A minibinder against a Herpetosiphon single-stranded DNA-binding protein

The binder covered a patch of the Herpetosiphon single-stranded DNA-binding protein formed by a helix, neighboring strands and loops, where small nonpolar side chains lay among charged and polar ones. All structures and binding effects described here were computed, and experiments might show otherwise.

Target sequence: MASDVNLVVIEGRVVNEPEVKVTLGNTSLTTFRIANHRWIPGGEGREGREEVNFLAVSCWGNVADRVAQRVSKGCKVVVKGRWQVRQWQDAESGQQREGHELVADDVAVTHEPRGAER

Starting binder, 91 residues: SNEREKALNEIQKLMVKLSGGRSKREARTVLMFLGRPNLYEEDKPKIIEALRRSKLSEKLIDELIKALEESKSSDEAIKKVLEILRKAAAQ

Predicted complex (target, then binder):
């Protein structure tokens, strides 16, 4: 049985320093968030406006290694990967929780900010 | 374990502090490679390279590299590196 298509390609600016964790299985995980800007054009006499979406990105293994070494807050990146939904039940409240993230197959830095910390 | 994770997080924090708030990229690279328990020998050159690129003092970098070369495991290296960084931060 073939898998359904799940592909996301999205550009954004990294809004926080990437965080790194290592799992017990020696798999690296690097996470960060991006801000994706969208211009919504006006029409019929209306002014356009800007919309900003914040997206969580997770990187595993070799992708995590590269991102940890190359990506900093303020970088502009293109992320290619898949959309992942995680569901769990909050241990304290018992409420159903849902989280969304992009699981990256590749992250390309298209611009580094001037004078950014490294 | 929880203590191993705490030690790795402290190493990252101290590297940034001791480099004047610089070297965030190098510090997380060290945390990542040093934290992989079964790949220490393979990862050691990557850790050393990150240390050499950092803005830590040359004396401190040399001391850390010596500790890494003397260590036989990730756990041993974590202990030695943390001890060296804590000592440097106390001065």
């Amino acid at each position: 049985m073939a898998s359904d298509v799940n592909l996301v390609v999205i550009e954004g600016r990294v809004v926080n320093e990437p965080e790194v964790k290592v799992t017990l299985g020696n798999t690296s995980l690097t996470t960060f968030r991006i801000a994706n800007h969208r211009w919504i054009p006006g029409g019929e006499g209306r002014e356009g406006r800007e919309e900003v979406n914040f997206l969580a990105v997770s990187c595993w293994g070799n992708v995590a290694d590269r991102v940890a070494q190359r990506v900093s807050k303020g970088c502009k990146v293109v992320v290619k990967g898949r959309w992942q939904v995680r569901q769990w039940q909050d241990a304290e409240s018992g409420q159903q929780r849902e989280g969304h993230e992009l699981v990256a197959d590749d992250v390309a830095v298209t611009h580094e900010p001037r004078g950014a910390e490294r | 374990s929880n203590e191993r994770e705490k030690a790795l997080n402290e190493i990252q924090k101290l590297m940034v502090k001791l480099s004047g708030g610089r070297s965030k990229r190098e510090a997380r690279t060290v945390l990542m490679f040093l934290g992989r328990p079964n790949l220490y020998e393979e990862d050691k050159p990557k850790i050393i390279e990150a240390l050499r690129r950092s803005k830590l003092s040359e004396k401190l970098i040399d001391e850390l590299i010596k500790a890494l070369e003397e260590s036989k495991s990730s756990d041993e290296a974590i202990k030695k590196v943390l001890e060296i960084l804590r000592k440097a931060a106390a001065q």

The starting binder engaged mainly through helix 2 and the following loop. Its Arg25, Thr29, Met32 and Phe33 lay along the target helix, while its Arg28 and Arg36 formed salt bridges with target Glu17 and Asp65, respectively. All mutations were in the binder, and each mutant was made from and compared with the template, the best design up to that point.

(1) The mutation p.Gly35Ala, in helix 2, was predicted to leave binding about the same. Glycine had only grazed target Val22, whereas the methyl group of alanine packed against it. This small nonpolar contact brought no clear advantage, and the template was kept.

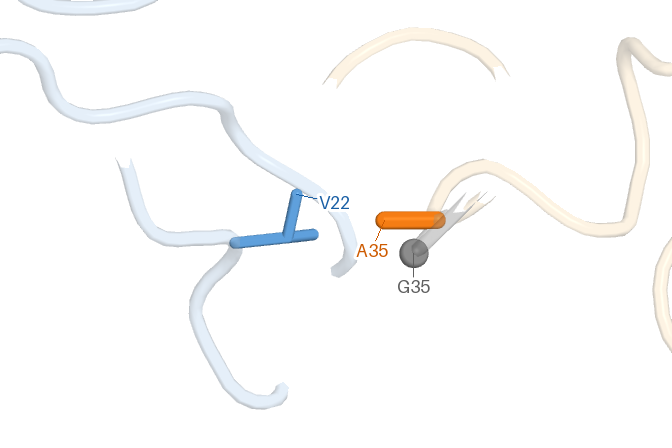
The p.Gly35Ala site beside target Val22, with the old side chain in gray, the new one in orange and target residues in blue. The close-ups each come from a single predicted structure, whose polar contacts are dashed; the text counts only contacts that most of the models share.

(2) With p.Pro37Asn and p.Leu51Ile, the binder was predicted to bind more tightly. In the loop after helix 2, Pro37 had rested against target Asn26; Asn37 formed a backbone hydrogen bond to it instead. Binder Met32 also gained packing with target Gln69. Position 51, in helix 3, had no persistent target contact with either side chain. The loop change was the more obvious explanation, but neither mutation was tested alone. Both entered the template.

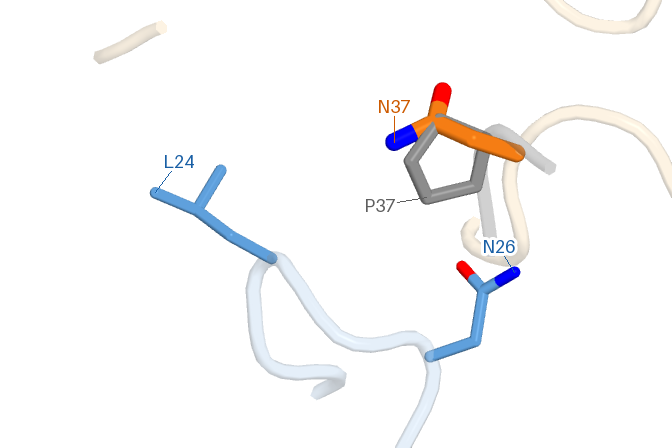
The p.Pro37Asn site with target Leu24 and Asn26.

(3) The helix 2 pair p.Arg25Glu and p.Arg28Gln was strongly disfavored by the calculation. Binder Arg25 had lain against target Gln69 and Arg70, hydrogen-bonded to Ser72 and paired with Glu112. Binder Arg28 had paired with target Glu17, packed against Pro18, Val20 and Ala68, and hydrogen-bonded to the backbone of Ala68 and Val71. The mutant could not be placed reliably on the target and was dropped. Neither replacement offered the reach or positive charge of arginine, although their separate effects were unresolved.

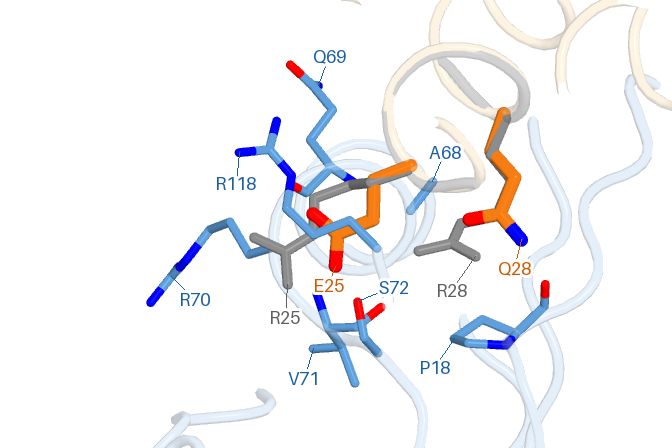
Mutations p.Arg25Glu and p.Arg28Gln near target Pro18, Ala68 through Ser72, and Arg118.

(4) Combining p.Arg22Ile with p.Arg25Gln was predicted to be very harmful. Binder Arg22, in the loop before helix 2, had only brushed target Glu117 and Arg118, while binder Arg25 had engaged target Gln69, Arg70, Ser72 and Glu112. With both positive charges removed, no dependable binding arrangement emerged. The loss could not be assigned to either mutation, and the template stood.

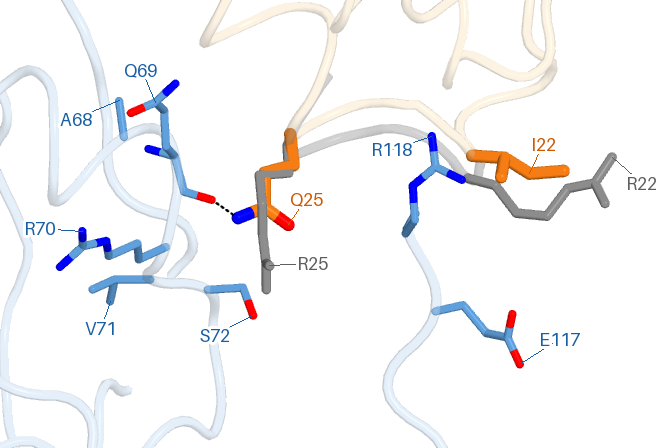
Mutations p.Arg22Ile and p.Arg25Gln with target Ala68 through Ser72, Glu117 and Arg118.

(5) The p.Arg36Phe mutant was predicted to bind more weakly. From the loop after helix 2, arginine had formed a salt bridge with target Asp65; with phenylalanine, the position of the binder became uncertain. An aromatic ring cannot balance a carboxylate's charge, which probably accounted for the decline. Arg36 was retained.

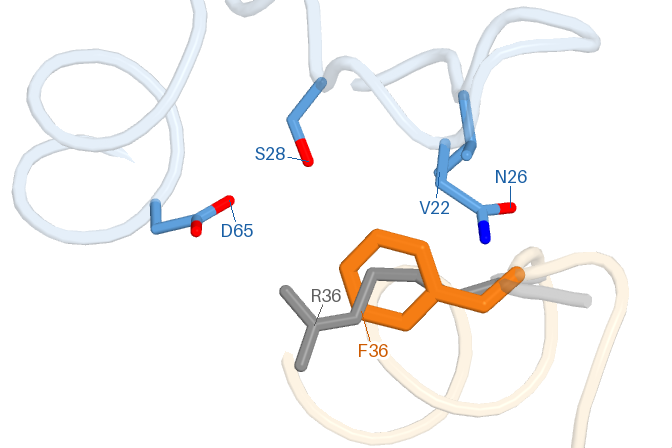
The p.Arg36Phe site among target Val22, Asn26, Ser28 and Asp65.

(6) The calculation strongly favored p.Leu31Lys, in helix 2. Leucine had scarcely reached target Val20, but lysine packed against this strand residue and hydrogen-bonded to its backbone. Lysine plausibly suited the site because its hydrocarbon stem could lie against valine while its amino group reached a backbone carbonyl. Elsewhere, binder Arg28 gained a hydrogen bond to target Ser72, binder Phe33 gained packing with target Asp65, and binder Met32 exchanged target Gln69 for Ala64. This mutant became the template.

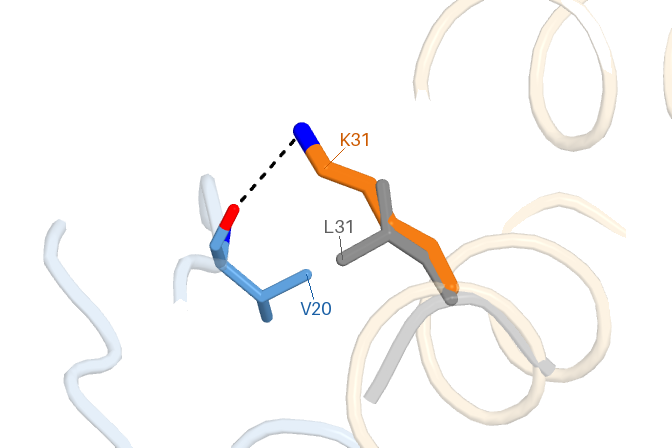
The p.Leu31Lys site next to target Val20.

(7) Together, p.Lys31Arg and p.Gly35Arg gave a mutant predicted to bind much more weakly. In the template's helix 2, Lys31 had held target Val20 by packing and a hydrogen bond, and Gly35 had just touched target Val22. The mutant had no well-defined placement. Arginine may have fitted the backbone site poorly at position 31, crowded the strand at position 35, or both. Neither mutation was kept.

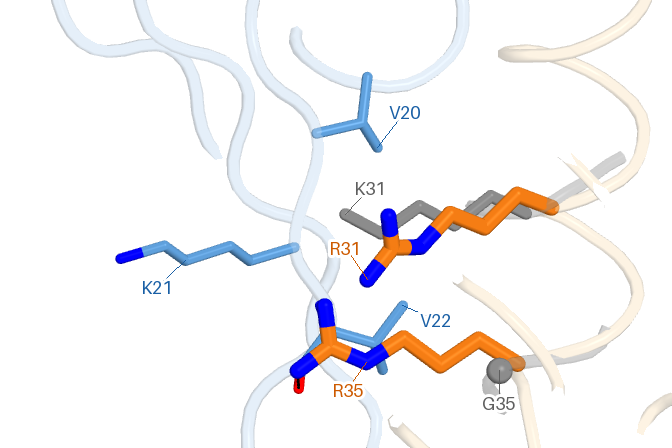
Mutations p.Lys31Arg and p.Gly35Arg alongside target Val20, Lys21 and Val22.

(8) The charge reversal p.Glu26Lys, in helix 2, was predicted to be harmful. Glutamate had made no lasting target contact. Lysine engaged target Glu117 through packing, a salt bridge and a backbone hydrogen bond, and also bonded to the backbone of target Arg118. Binder Lys24 and Arg25 gained hydrogen bonds too, while binder Arg28 lost its bond to target Ser72. These mostly added contacts did not explain the decline, and Glu26 stayed.

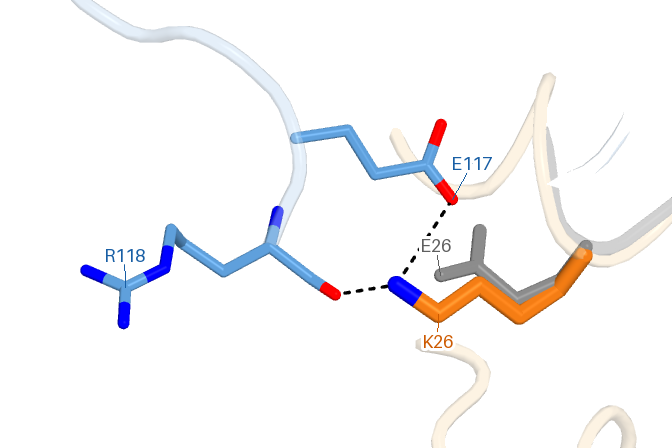
The p.Glu26Lys site with target Glu117 and Arg118.

(9) Much weaker binding was predicted for the loop pair p.Arg36Leu and p.Asn37Glu. Binder Arg36 had packed against target Val22 and paired with Asp65, and binder Asn37 had made a backbone hydrogen bond to target Asn26. No trustworthy complex was obtained for the mutant. Removing a positive charge and adding a negative one probably made the loop a poor partner for Asp65. The pair was discarded.

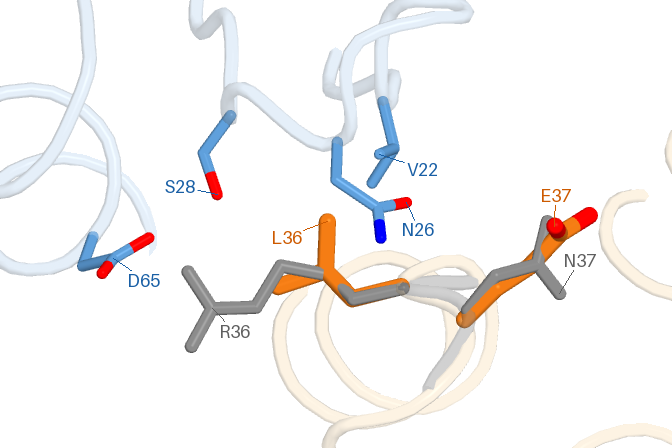
Mutations p.Arg36Leu and p.Asn37Glu near target Val22, Asn26, Ser28 and Asp65.

(10) The double truncation p.Phe33Ala and p.Arg36Ala was heavily disfavored by the calculation. Phe33, in binder helix 2, had covered target Asp65 and Gln69, and binder Arg36 had contacted target Val22 and Asp65. The mutant could not be positioned with confidence, presumably because the alanines supplied neither the packing surface nor the charge. The contribution of Phe33 alone remained unknown, and the template was unchanged.

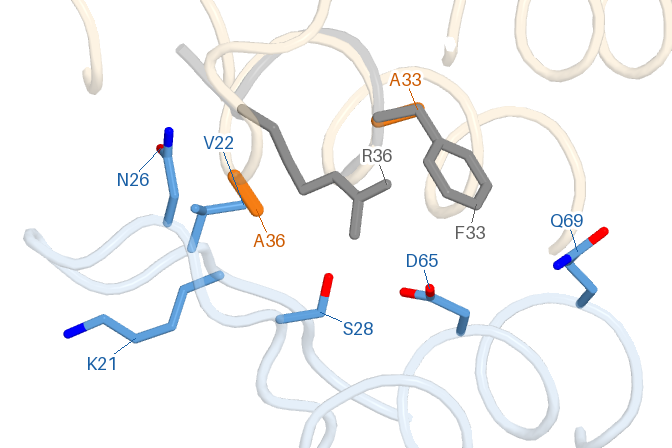
Mutations p.Phe33Ala and p.Arg36Ala with target residues including Val22, Asp65 and Gln69.

(11) The loop mutation p.Asn37Ser was predicted to be very harmful. Serine preserved the backbone hydrogen bond that asparagine had made to target Asn26 and added another hydrogen bond to the same residue. The contacts therefore offered no explanation, although an effect on the loop's preferred shape was possible. Asn37 remained in the template.

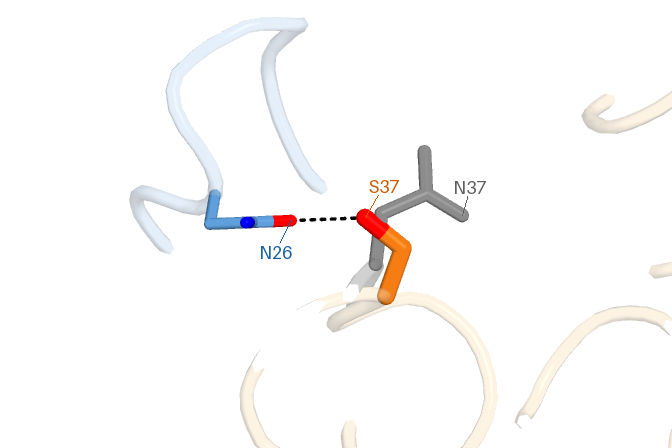
The p.Asn37Ser site beside target Asn26.

(12) The combination of p.Glu26Tyr and p.Arg53Glu was predicted to be harmless but no improvement. Unlike glutamate, tyrosine at position 26 in helix 2 packed against target Arg118. Position 53, in helix 3, had no stable target contact before or after. Binder Arg25 traded its hydrogen bond to target Ser72 for one to the backbone of Gln69. As in mutant 8, extra contact with the end of the target chain came without a predicted gain, and neither mutation was adopted.

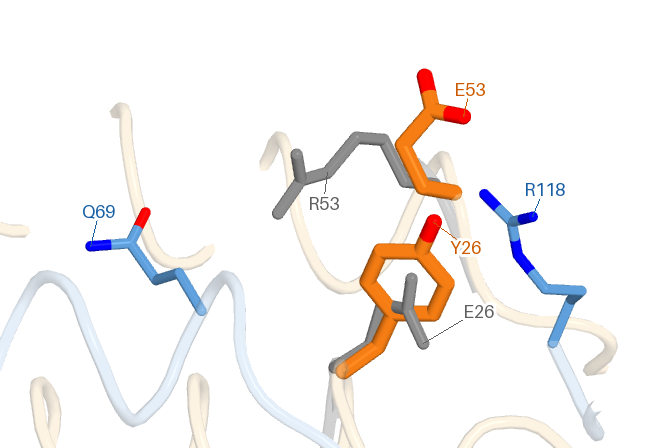
Mutations p.Glu26Tyr and p.Arg53Glu with target Gln69 and Arg118.

(13) The calculation neither favored nor disfavored p.Arg25Pro. Arginine had packed against target Gln69 and Arg70 and hydrogen-bonded to Ser72, whereas proline only skimmed target Ala68, Gln69, Ser72 and Arg118. Binder Met32 also lost its packing with target Ala64. Proline may have been tolerated because the position lay near the start of helix 2, where its ring disrupts little. The arginine contacts thus appeared dispensable, suggesting that mutants 3 and 4 suffered from their other mutation or from the particular replacement at position 25. The template kept Arg25.

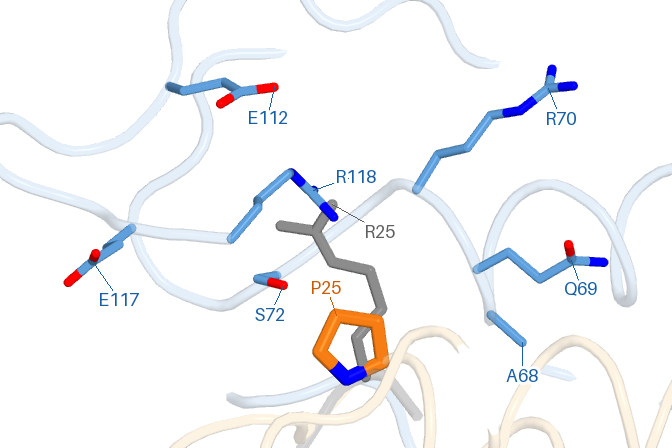
The p.Arg25Pro site among target residues including Ala68, Gln69, Arg70, Ser72 and Arg118.

(14) The p.Lys55Glu mutant was predicted to bind about as tightly as the template. This binder loop lysine had sat near the like charge of target Arg118, and glutamate packed against that residue instead. Relieving the apparent repulsion made little difference, perhaps because the target's terminal residue was mobile. The mutation was not carried forward.

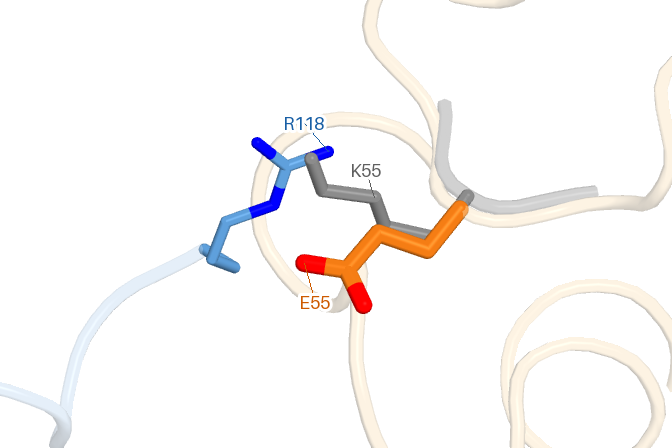
The p.Lys55Glu site next to target Arg118.

(15) In helix 2, p.Met32Leu was predicted to be helpful. Both side chains packed against target Val20 and Ser28, but leucine contacted Asp65 of the target helix where methionine had contacted Ala64. Binder Arg25 also regained a salt bridge with target Glu112. The branched, less flexible leucine may have fitted better between the target's strands and helix. It joined the template.

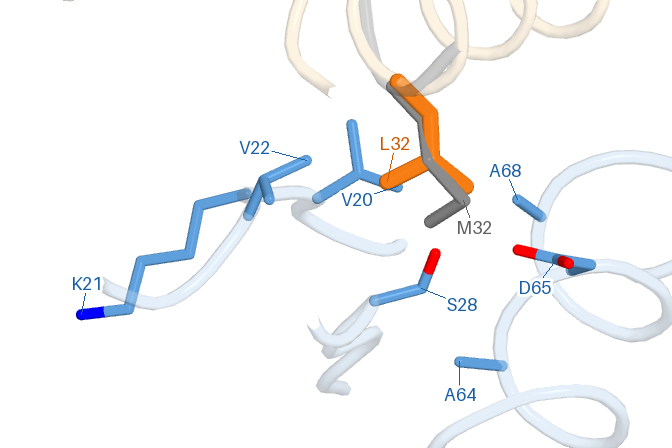
The p.Met32Leu site with target residues including Val20, Ser28, Ala64 and Asp65.

(16) With p.Arg22Phe, the binder was predicted to bind far more weakly. The loop arginine had made only glancing contact with target Glu117, and phenylalanine made no sustained target contact. The binder shifted, however, and its Phe33 lost packing with target Asp65 while its Asn37 lost the backbone hydrogen bond to target Asn26. Together with mutant 4, this suggested that a hydrophobic residue at position 22 disturbed the interface indirectly; the local contacts did not show how. The mutation was rejected.

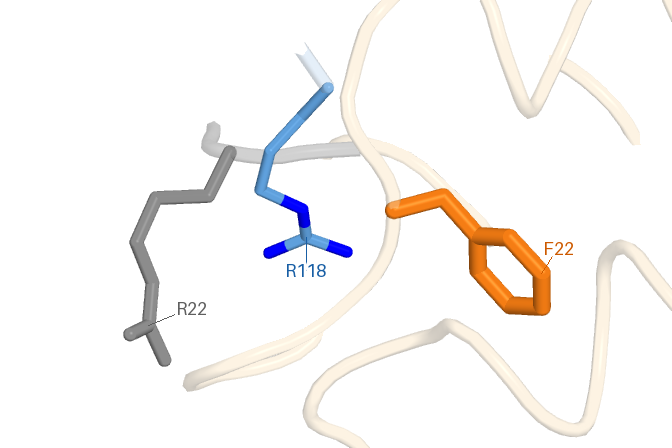
The p.Arg22Phe site with target Arg118.

The best design overall was mutant 15, which carried p.Leu31Lys, p.Met32Leu, p.Pro37Asn and p.Leu51Ile. It was predicted to bind much more tightly than the starting binder, and its interface was modelled with confidence.

Final binder: SNEREKALNEIQKLMVKLSGGRSKREARTVKLFLGRNNLYEEDKPKIIEAIRRSKLSEKLIDELIKALEESKSSDEAIKKVLEILRKAAAQ

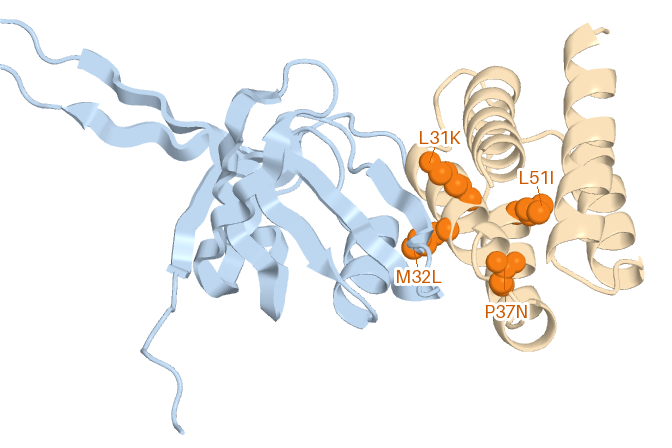
The whole final complex, with the target in pale blue, the binder in pale orange and side chains that differ from the start as orange spheres.

The predictions favored a binder helix with a nonpolar center flanked by long, positively charged side chains. At the center, leucine was preferred to methionine at binder position 32, against target Val20, Ser28 and Asp65. Beside it, the calculation favored lysine at position 31, reaching the backbone of target Val20, and arginine at position 36, pairing with target Asp65. Binder Arg28, which linked target Glu17 to the backbone of Ala68 and Val71, and binder Phe33, on the target helix, also appeared worth preserving, although each was changed only alongside another residue. In the binder loops, the predictions favored asparagine at position 37 and arginine at position 22, for reasons the contacts did not fully reveal.

The choices to avoid, according to the calculation, were hydrophobic residues at binder positions 22 and 36, serine at 37, lysine at 26, and arginines at 31 and 35 together. Proline at 25 and alanine at 35 were tolerated. Added contacts with the target's terminal Glu117 and Arg118 brought no predicted benefit; the favored designs instead refined the fit to the target's strands and adjacent helix, around Val20, Asn26 and Asp65.